# Designing a nanobody against a Methylobacterium nucleotidyl transferase domain

The target is a polymerase nucleotidyl transferase domain-containing protein from Methylobacterium, of which the sequence here may represent one domain.

Target sequence: MTKPASVAELVPATGEYPALKTLLKRIEAVYAPEDVLLFGSRAKGTAGPDSDWDLLVVLPDDADERLLDPLLGYETQRGSGIYADVLCSFKSEFLADLGVANSRTRDIAGHAVRVFSR

The binder is a nanobody of 120 residues, numbered sequentially along its chain rather than by an antibody scheme.

Starting design: QVQLQESGGGLVQAGGSLRLSCAASGSISSLNAMGWYRQAPGKEREQVAGILGDGTTRYADSVKGRFTISRDNDTVYLQMNSLKPEDTAVYYCAADKYIVGLGADNFDYWGQGTQVTVSS

In silico complex, binder last:
């Protein structure tokens, strides 16, 4: 069986983000993700001290669709020590959207850093 | 429940070489950051070298050019060349599931340590 393309191969895994540790543990417990990507100003190196954190949780394709509920992302980041937007996508949708000109996913992949992979 | 097992420590004359290994085992399938720390008697534990998920490495200034960190899957190595008596310490392997940095506080998993002794 041909192994599907991996998000880990497409997004670099560099950087210093110690403030994310608590949230990443929560994300792993809630979402069982395949990957977690940091994007936005924190990933671009343009963030100020009060900038929000922007995270994309990449789910295995067999994950429960209820994990896509934005309220779950809000509840997961609440009390984690930072303010974060926690977005969520299935792996196949993420990979397909990379091929779409001007997609949000292509923009994210152009600057994101990987902060967790299974 | 990850176990880290260091090996390769020992006694060596100044100018000599040692290669440390650290194998990860247990219920964790992916470790996204790994590193080596050392602690000499009466001193605080200090970073020696780190390696991130994309292969990016970092070294303490005191070991640059002499030590090389490398990784093969869940095993991390430290090649130590041109050893000096001040390199004498217990060397600890560290690992973490997340890619959040190489500071000691960022690592959840630690080995028990292996003694390196460099005689003058």
């Amino acid at each position: 069986m041909t192994k599907p393309a991996s998000v880990a191969e497409l997004v670099p895994a560099t950087g210093e983000y110690p403030a994310l540790k608590t949230l990443l543990k929560r994300i792993e417990a809630v979402y069982a993700p395949e990957d977690v990507l940091l994007f936005g100003s924190r990933a671009k190196g343009t963030a100020g001290p009060d900038s929000d954190w922007d995270l994309l949780v990449v789910l295995p394709d067999d994950a429960d669709e209820r994990l896509l509920d934005p309220l779950l992302g809000y509840e997961t980041q609440r009390g984690s020590g930072i303010y974060a937007d926690v977005l969520c996508s299935f792996k196949s949708e993420f990979l397909a959207d990379l091929g779409v000109a001007n997609s949000r996913t292509r923009d994210i992949a152009g600057h994101a850093v990987r902060v967790f992979s299974r | 429940q990850v176990q880290l097992q260091e090996s390769g420590g020992g006694l060596v004359q100044a100018g000599g070489s040692l290669r440390l290994s650290c194998a990860a085992s247990g219920s964790i399938s992916s470790l996204n950051a790994m590193g080596w720390y050392r602690q000499a008697p009466g001193k605080e534990r200090e970073q020696v070298a780190g390696i991130l998920g994309d292969g990016t490495t970092r070294y303490a200034d005191s070991v640059k050019g002499r030590f090389t960190i490398s990784r093969d899957n869940d095993t991390v190595y430290l090649q130590m060349n041109s050893l000096k008596p001040e390199d004498t310490a217990v060397y600890y392997c560290a690992a973490d599931k997340y890619i959040v940095g190489l500071g000691a506080d960022n690592f959840d998993y630690w080995g028990q340590g292996t003694q390196v002794t460099v005689s003058s």

The site on the target combines a loop from Ala13 to Tyr17, a helical face bearing Lys21, Leu24, Lys25 and Glu28, and a strand from Arg114 to Ser117. All structures and binding outcomes described here are computed, not measured in a laboratory. Each mutant is made from the best design so far and compared with it.

## CDR3 and the neighboring CDR2 loop

The first mutant, Y98P/G101P, alters CDR3. Binder Tyr98 packs against target Lys21, Leu24, Lys25 and Phe116 and hydrogen bonds to Glu28, while binder Gly101 only grazes target Gly15 and Glu16. The mutant's predicted affinity for the target falls sharply, and no reliable complex emerges. Proline restricts the backbone and cannot donate a hydrogen bond, so either replacement could distort the loop.

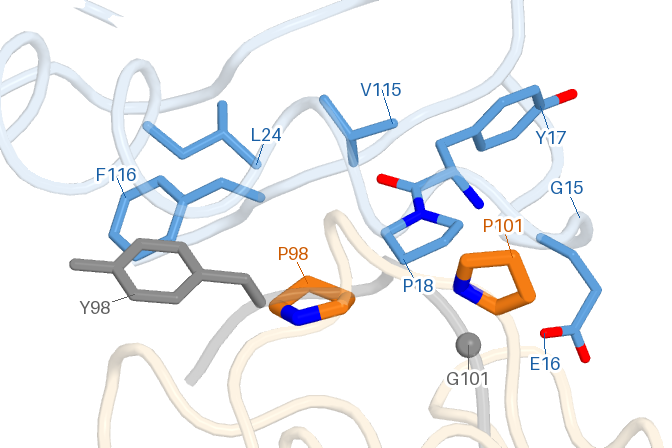
Y98P/G101P is overlaid on the earlier design's pose near target Glu16, Leu24 and Phe116, with old side chains gray, new ones orange and target residues blue. Dashes in these pictures mark polar contacts in a single prediction; the text counts only contacts that most of the models share.

D54G/V100I changes CDR2 Asp54, which rests on target Ala13, and CDR3 Val100, which packs on target Tyr17 and shares a backbone hydrogen bond with it. Following these replacements, the target is predicted to be bound better, and both are carried forward. Binder Gly54 only brushes target Ala13 and Arg114. Binder Ile100 retains valine's contacts and also reaches target Pro18 and Lys21. Added packing or the removal of an acidic side chain might help, but this mutant cannot separate the two.

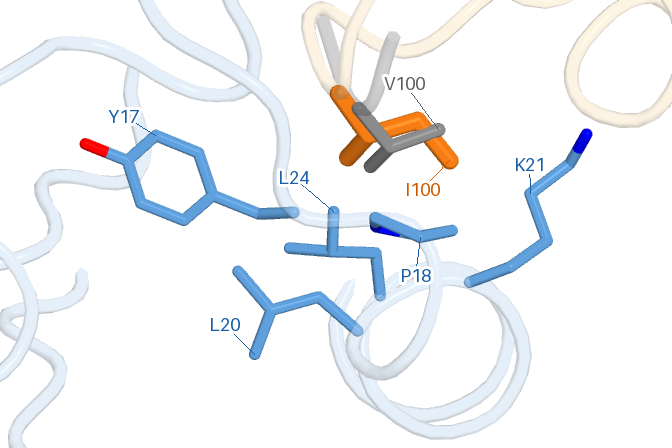
V100I is shown with target Tyr17, Pro18, Leu20, Lys21 and Leu24.

D108E lengthens a CDR3 aspartate that forms salt bridges with target Lys21 and Lys25. For the binder carrying it, predicted association is disfavored relative to the best design so far. Binder Glu108 pairs only with target Lys25, although binder Ile99 gains packing on target Phe116 and binder Asn106 gains a hydrogen bond to target Glu16. The charge is unchanged, so aspartate's shorter reach probably suits the two lysines better.

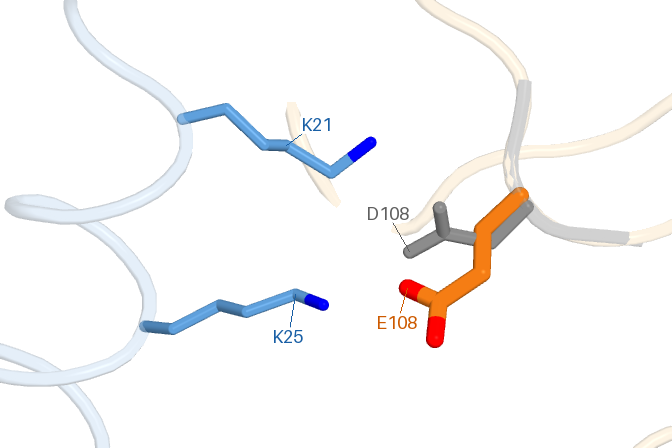
D108E is shown with target Lys21 and Lys25.

R58Y/G101F replaces CDR2 Arg58, a salt-bridge partner of target Glu16, and binder Gly101, which skims target Gly15 and Glu16. The binder ends up with much weaker predicted binding and no dependable placement on the target. A phenyl ring may not fit where glycine lies against the target loop, though the tyrosine could also be responsible.

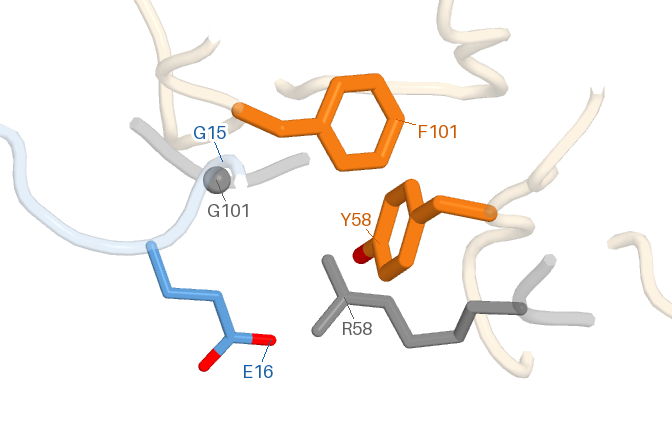
R58Y/G101F is shown with target Gly15 and Glu16.

L102W enlarges a CDR3 residue whose backbone hydrogen bonds to target Glu16. With this replacement in place, the binder is predicted to outperform the best design so far, and the tryptophan is retained. The backbone bond persists, while binder Ile99 loses its packing on target Arg114. These contacts do not explain the gain.

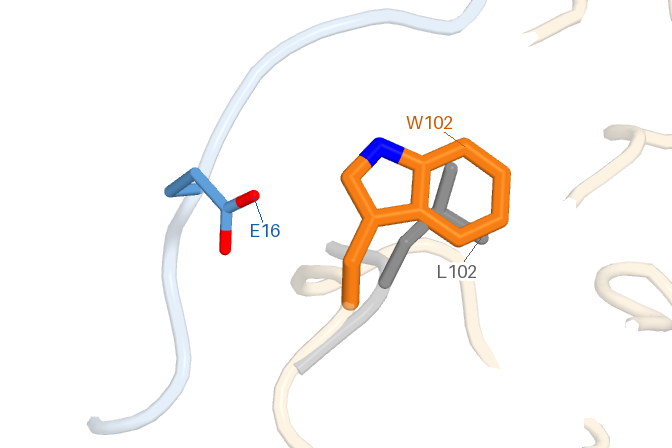
L102W is shown with target Glu16.

I99V/G101P again changes the lightly touching binder Gly101, together with Ile99, which packs on target Ala13 and Val115 and hydrogen bonds to the latter, backbone to backbone. Computed affinity decreases greatly, and the complex is no longer modelled with confidence. Every mutant so far that replaces Gly101 has fared badly, suggesting a need for its small size or flexibility, but each carries a second replacement.

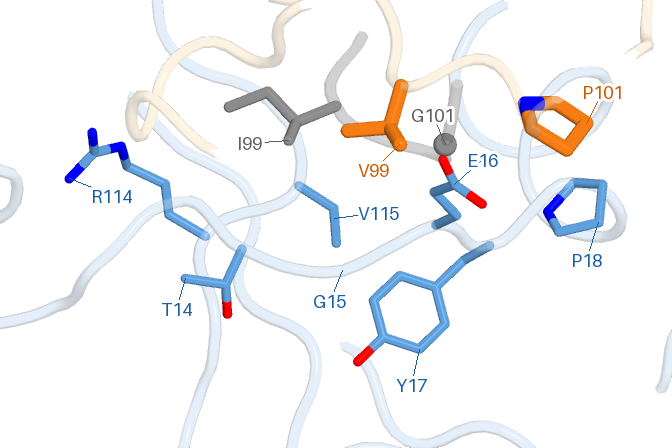
I99V/G101P is shown with target Gly15, Glu16, Tyr17 and Val115.

Y98I alone replaces the binder tyrosine that contacts target Lys21, Leu24, Lys25, Glu28 and Phe116. The target is expected to be bound far worse than by the best design so far, and no convincing binding position is found. Hydrophobicity alone seems insufficient here. Tyrosine offers both a broad ring for packing between helix and strand and a hydroxyl able to meet the glutamate.

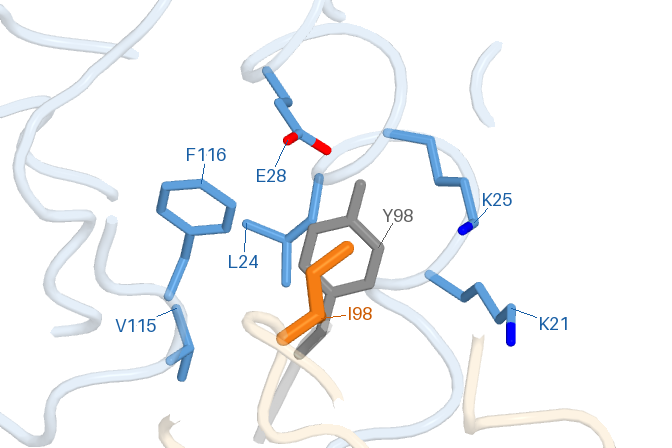
Y98I is shown with target Lys21, Leu24, Lys25, Glu28 and Phe116.

## CDR1 and the flanks of CDR3

S30L changes a CDR1 serine that now lies against target Phe116. In the prediction, association is less favorable than for the best design so far. Binder Leu30 packs on target Arg118 instead. Binder Ile99 regains target Arg114, and binder Ile100 trades target Pro18 for Leu20. The larger side chain may fit poorly beside the phenylalanine and shift the binder's seating.

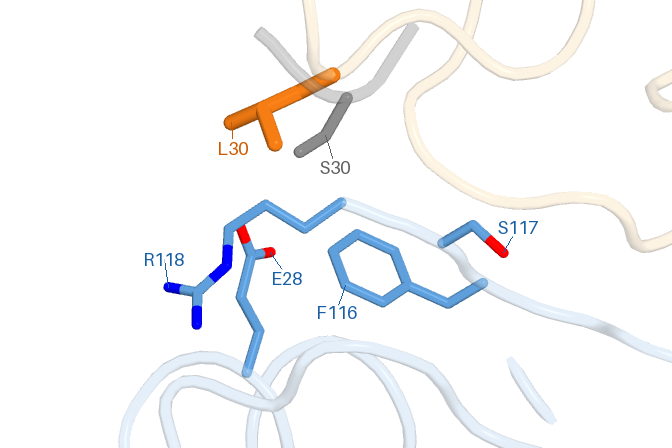
S30L is shown with target Glu28, Phe116, Ser117 and Arg118.

D96T replaces a CDR3 aspartate that forms a salt bridge with target Lys21. The binder ends up binding far worse in the model. Binder Thr96 makes no lasting target contact, and binder Tyr98 loses its packing on target Lys21. New contacts from binder Lys97 to target Phe116 and from the backbone of binder Asp105 to target Lys21 do not compensate. The aspartate probably both offsets the lysine's charge and holds it against the tyrosine ring.

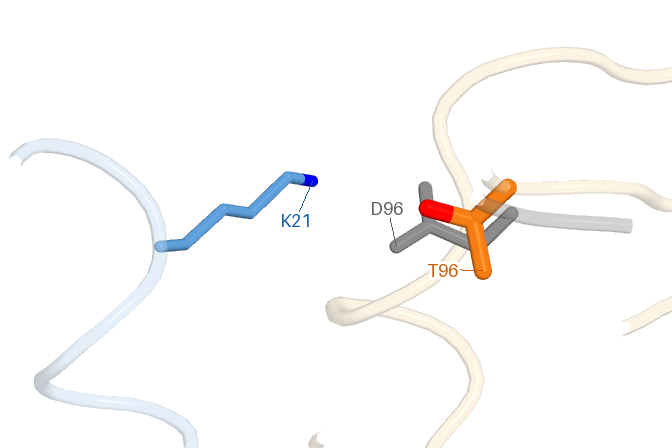
D96T is shown with target Lys21.

N32T alters CDR1 Asn32, which packs on target Ser117 and hydrogen bonds to its backbone. With threonine in place, the binder is predicted to underperform the best design so far by a wide margin, and its position becomes uncertain. Threonine is also polar, but it is shorter and branches near the backbone, so it likely cannot reproduce the amide's bond to the strand.

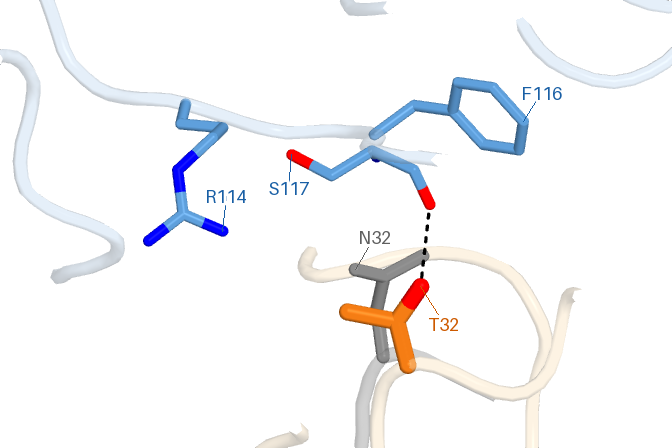
N32T is shown with target Arg114, Phe116 and Ser117.

K97N/F107D changes two CDR3 residues: Lys97 packs on target Glu28 and forms a salt bridge with it, while Phe107 has only marginal contact with target Lys21. Predicted affinity drops steeply, leaving no trustworthy complex. Asparagine lacks lysine's charge and reach, and the phenylalanine may support the loop itself, so either loss could matter.

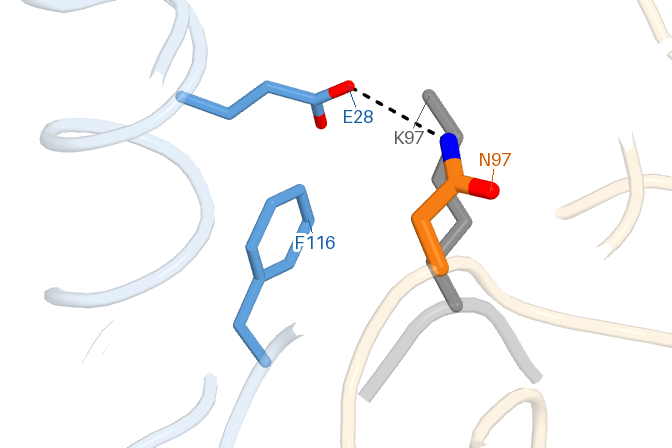
K97N, from the mutant K97N/F107D, is shown with target Glu28 and Phe116.

I99L/D108S replaces binder Ile99, seated on target Ala13 and Val115, and binder Asp108, which bridges target Lys21 and Lys25. The target is predicted to be bound much less well, with no well-defined arrangement of the partners. Serine cannot form the salt bridges, and leucine's different branching may disturb the pairing with the strand. Their shares of the loss are unknown.

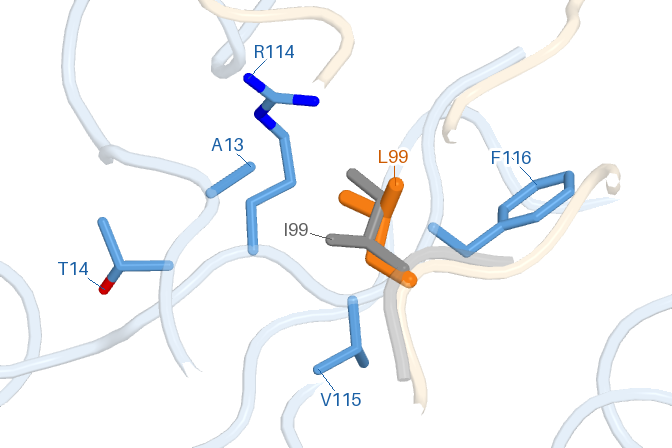
I99L, from the mutant I99L/D108S, is shown with target Ala13, Arg114, Val115 and Phe116.

K97L changes only the binder lysine paired with target Glu28. For this mutant, computed association is disfavored relative to the best design so far. Binder Leu97 makes just glancing contact with target Glu28 and Phe116, and binder Ser30 moves from target Phe116 to Arg118. Neither leucine nor the earlier asparagine is charged, which suggests that the salt bridge contributes.

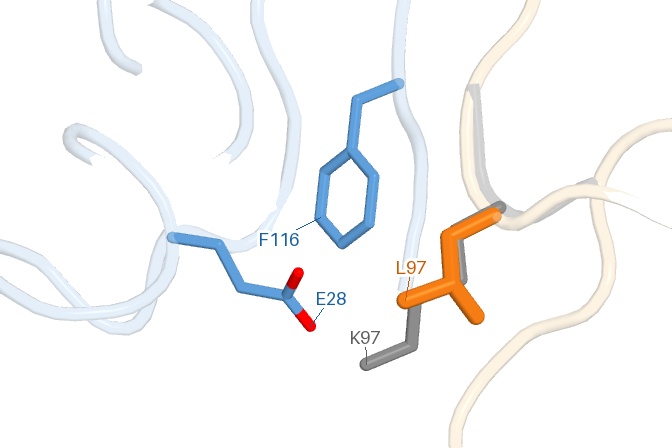
K97L is shown with target Glu28 and Phe116.

## The middle of CDR3 and its surroundings

Y98Q/I99Y replaces adjacent binder residues, the tyrosine spanning the target helix and Phe116, and the isoleucine on target Ala13 and Val115. The binder ends up far weaker in the prediction and has no credible bound position. Glutamine can hydrogen bond but offers no ring, while a tyrosine at position 99 may crowd the strand.

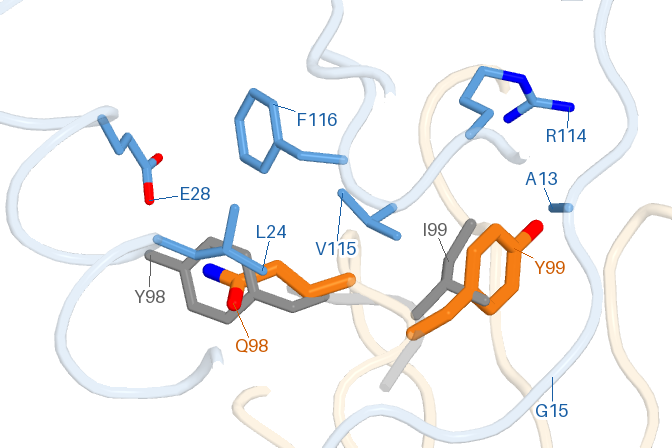
Y98Q/I99Y is shown with target Ala13, Leu24, Glu28, Val115 and Phe116.

S30G/Y98L changes two binder residues that touch target Phe116, with Tyr98 also contacting the target helix. The mutant is predicted to fall far short of the best design so far, and the complex cannot be placed reliably. Leucine, like isoleucine, lacks the ring and hydroxyl, which may be explanation enough. The glycine's own effect remains unknown.

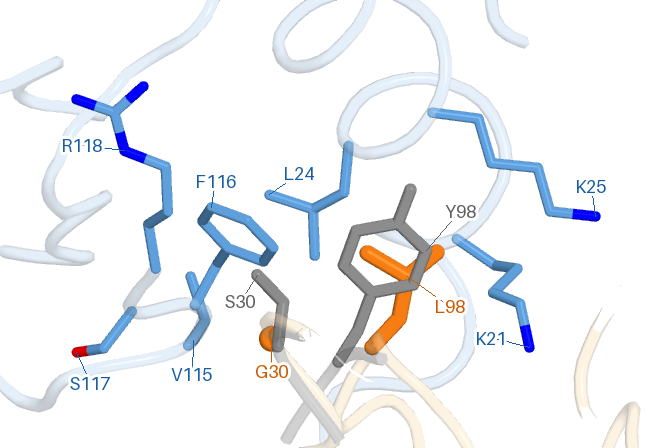
S30G/Y98L is overlaid on the earlier design's pose near target Lys21, Leu24, Lys25 and Phe116.

I100V restores the starting residue where binder Ile100 packs on target Tyr17, Pro18 and Lys21. Predicted affinity is roughly maintained, and isoleucine stays. Binder Val100 keeps only the packing and backbone bond with target Tyr17. The extra contacts therefore seem to add little, hinting that D54G mattered in the earlier gain, although it was never tested alone.

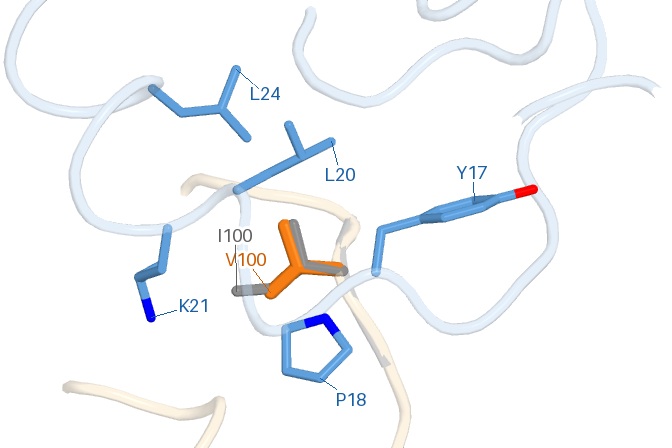
I100V is shown with target Tyr17, Pro18, Leu20, Lys21 and Leu24.

I99T/D108F again replaces the binder isoleucine on target Ala13 and Val115 and the binder aspartate between target Lys21 and Lys25. The target is expected to be bound far worse, and the model settles on no clear complex. Threonine adds polarity at a nonpolar contact and phenylalanine removes a complementary charge, so both are plausible causes.

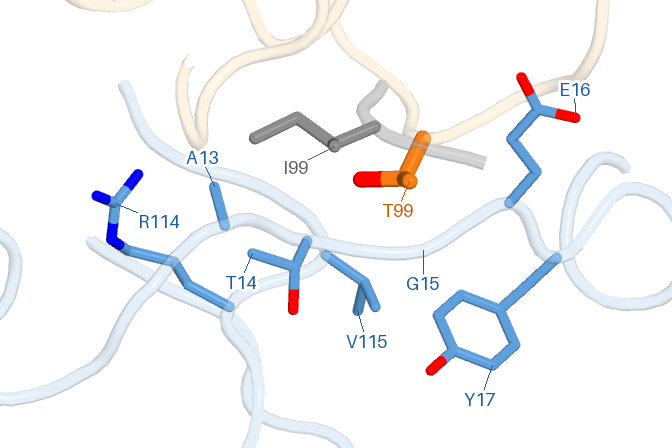
I99T, from the mutant I99T/D108F, is shown with target Ala13, Thr14, Arg114 and Val115.

## CDR2 and the target loop

L52A shortens a CDR2 leucine that packs on target Ala13. Predicted association is on par with the best design so far, and the replacement is not adopted. Binder Ala52 scarcely reaches target Ala13, but binder Asn32 gains packing on target Phe116, and the backbone of binder Gly53 hydrogen bonds to target Arg114. Leucine's packing appears to be minor or readily offset.

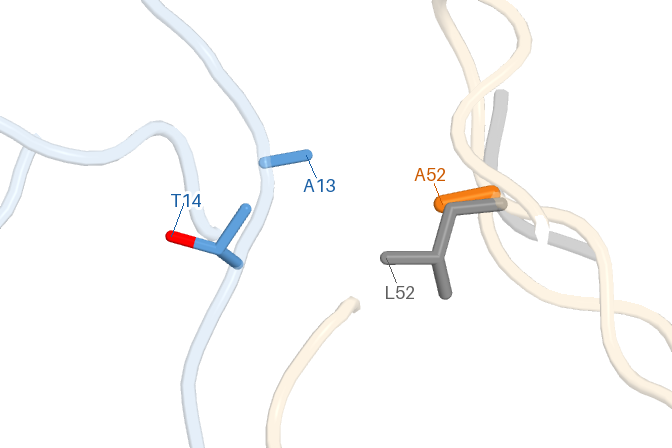
L52A is shown with target Ala13 and Thr14.

L52H/R58N changes the same binder leucine on target Ala13, along with binder Arg58, the salt-bridge partner of target Glu16. The binder ends up binding better in the prediction, and both replacements are kept. Binder His52 packs on target Ala13 and adds a hydrogen bond to its backbone, whereas binder Asn58 has no persistent target contact. The new bond may outweigh the lost salt bridge, but neither replacement was tested alone.

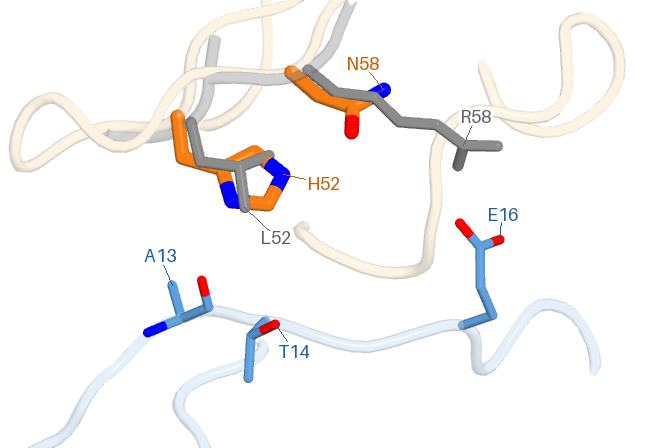
L52H/R58N is shown with target Ala13, Thr14 and Glu16.

## What the target wants from a binder

The best design overall carries L52H/D54G/R58N/V100I/L102W. It is predicted to bind far better than the starting design, through a confidently modelled interface.

Final design: QVQLQESGGGLVQAGGSLRLSCAASGSISSLNAMGWYRQAPGKEREQVAGIHGGGTTNYADSVKGRFTISRDNDTVYLQMNSLKPEDTAVYYCAADKYIIGWGADNFDYWGQGTQVTVSS

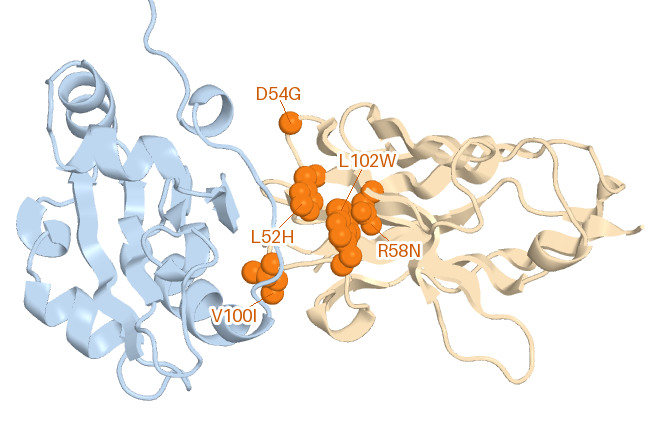
The whole final complex is shown with the target pale blue, the binder pale orange and the side chains that differ from the start as orange spheres.

The predictions favor a CDR3 that complements the target helix. Binder Tyr98 supplies a ring against target Lys21, Leu24, Lys25 and Phe116 and a hydrogen bond to Glu28. Around it, binder Asp96 and Asp108 provide short acidic side chains for the target lysines, and binder Lys97 provides a positive charge for target Glu28.

Backbone hydrogen bonds secure the rest, joining binder Ile99, Ile100, Trp102 and Asn106 to target Val115, Tyr17, Glu16 and Lys21, respectively. Binder position 100 accepts valine or isoleucine, and position 102 favors tryptophan over leucine for reasons the contacts leave unclear. In CDR1, the predictions favor the amide of Asn32 for the target strand and a small serine at position 30. CDR2 is more permissive, with His52 and Asn58 favored as a pair and Gly54 favored alongside Ile100.

The predictions argue against removing the ring of binder Tyr98, neutralizing the charges around it, lengthening Asp108, enlarging Ser30 or shortening Asn32. Binder Ile99 and Gly101 are also best preserved, though the evidence for them comes only from double mutants.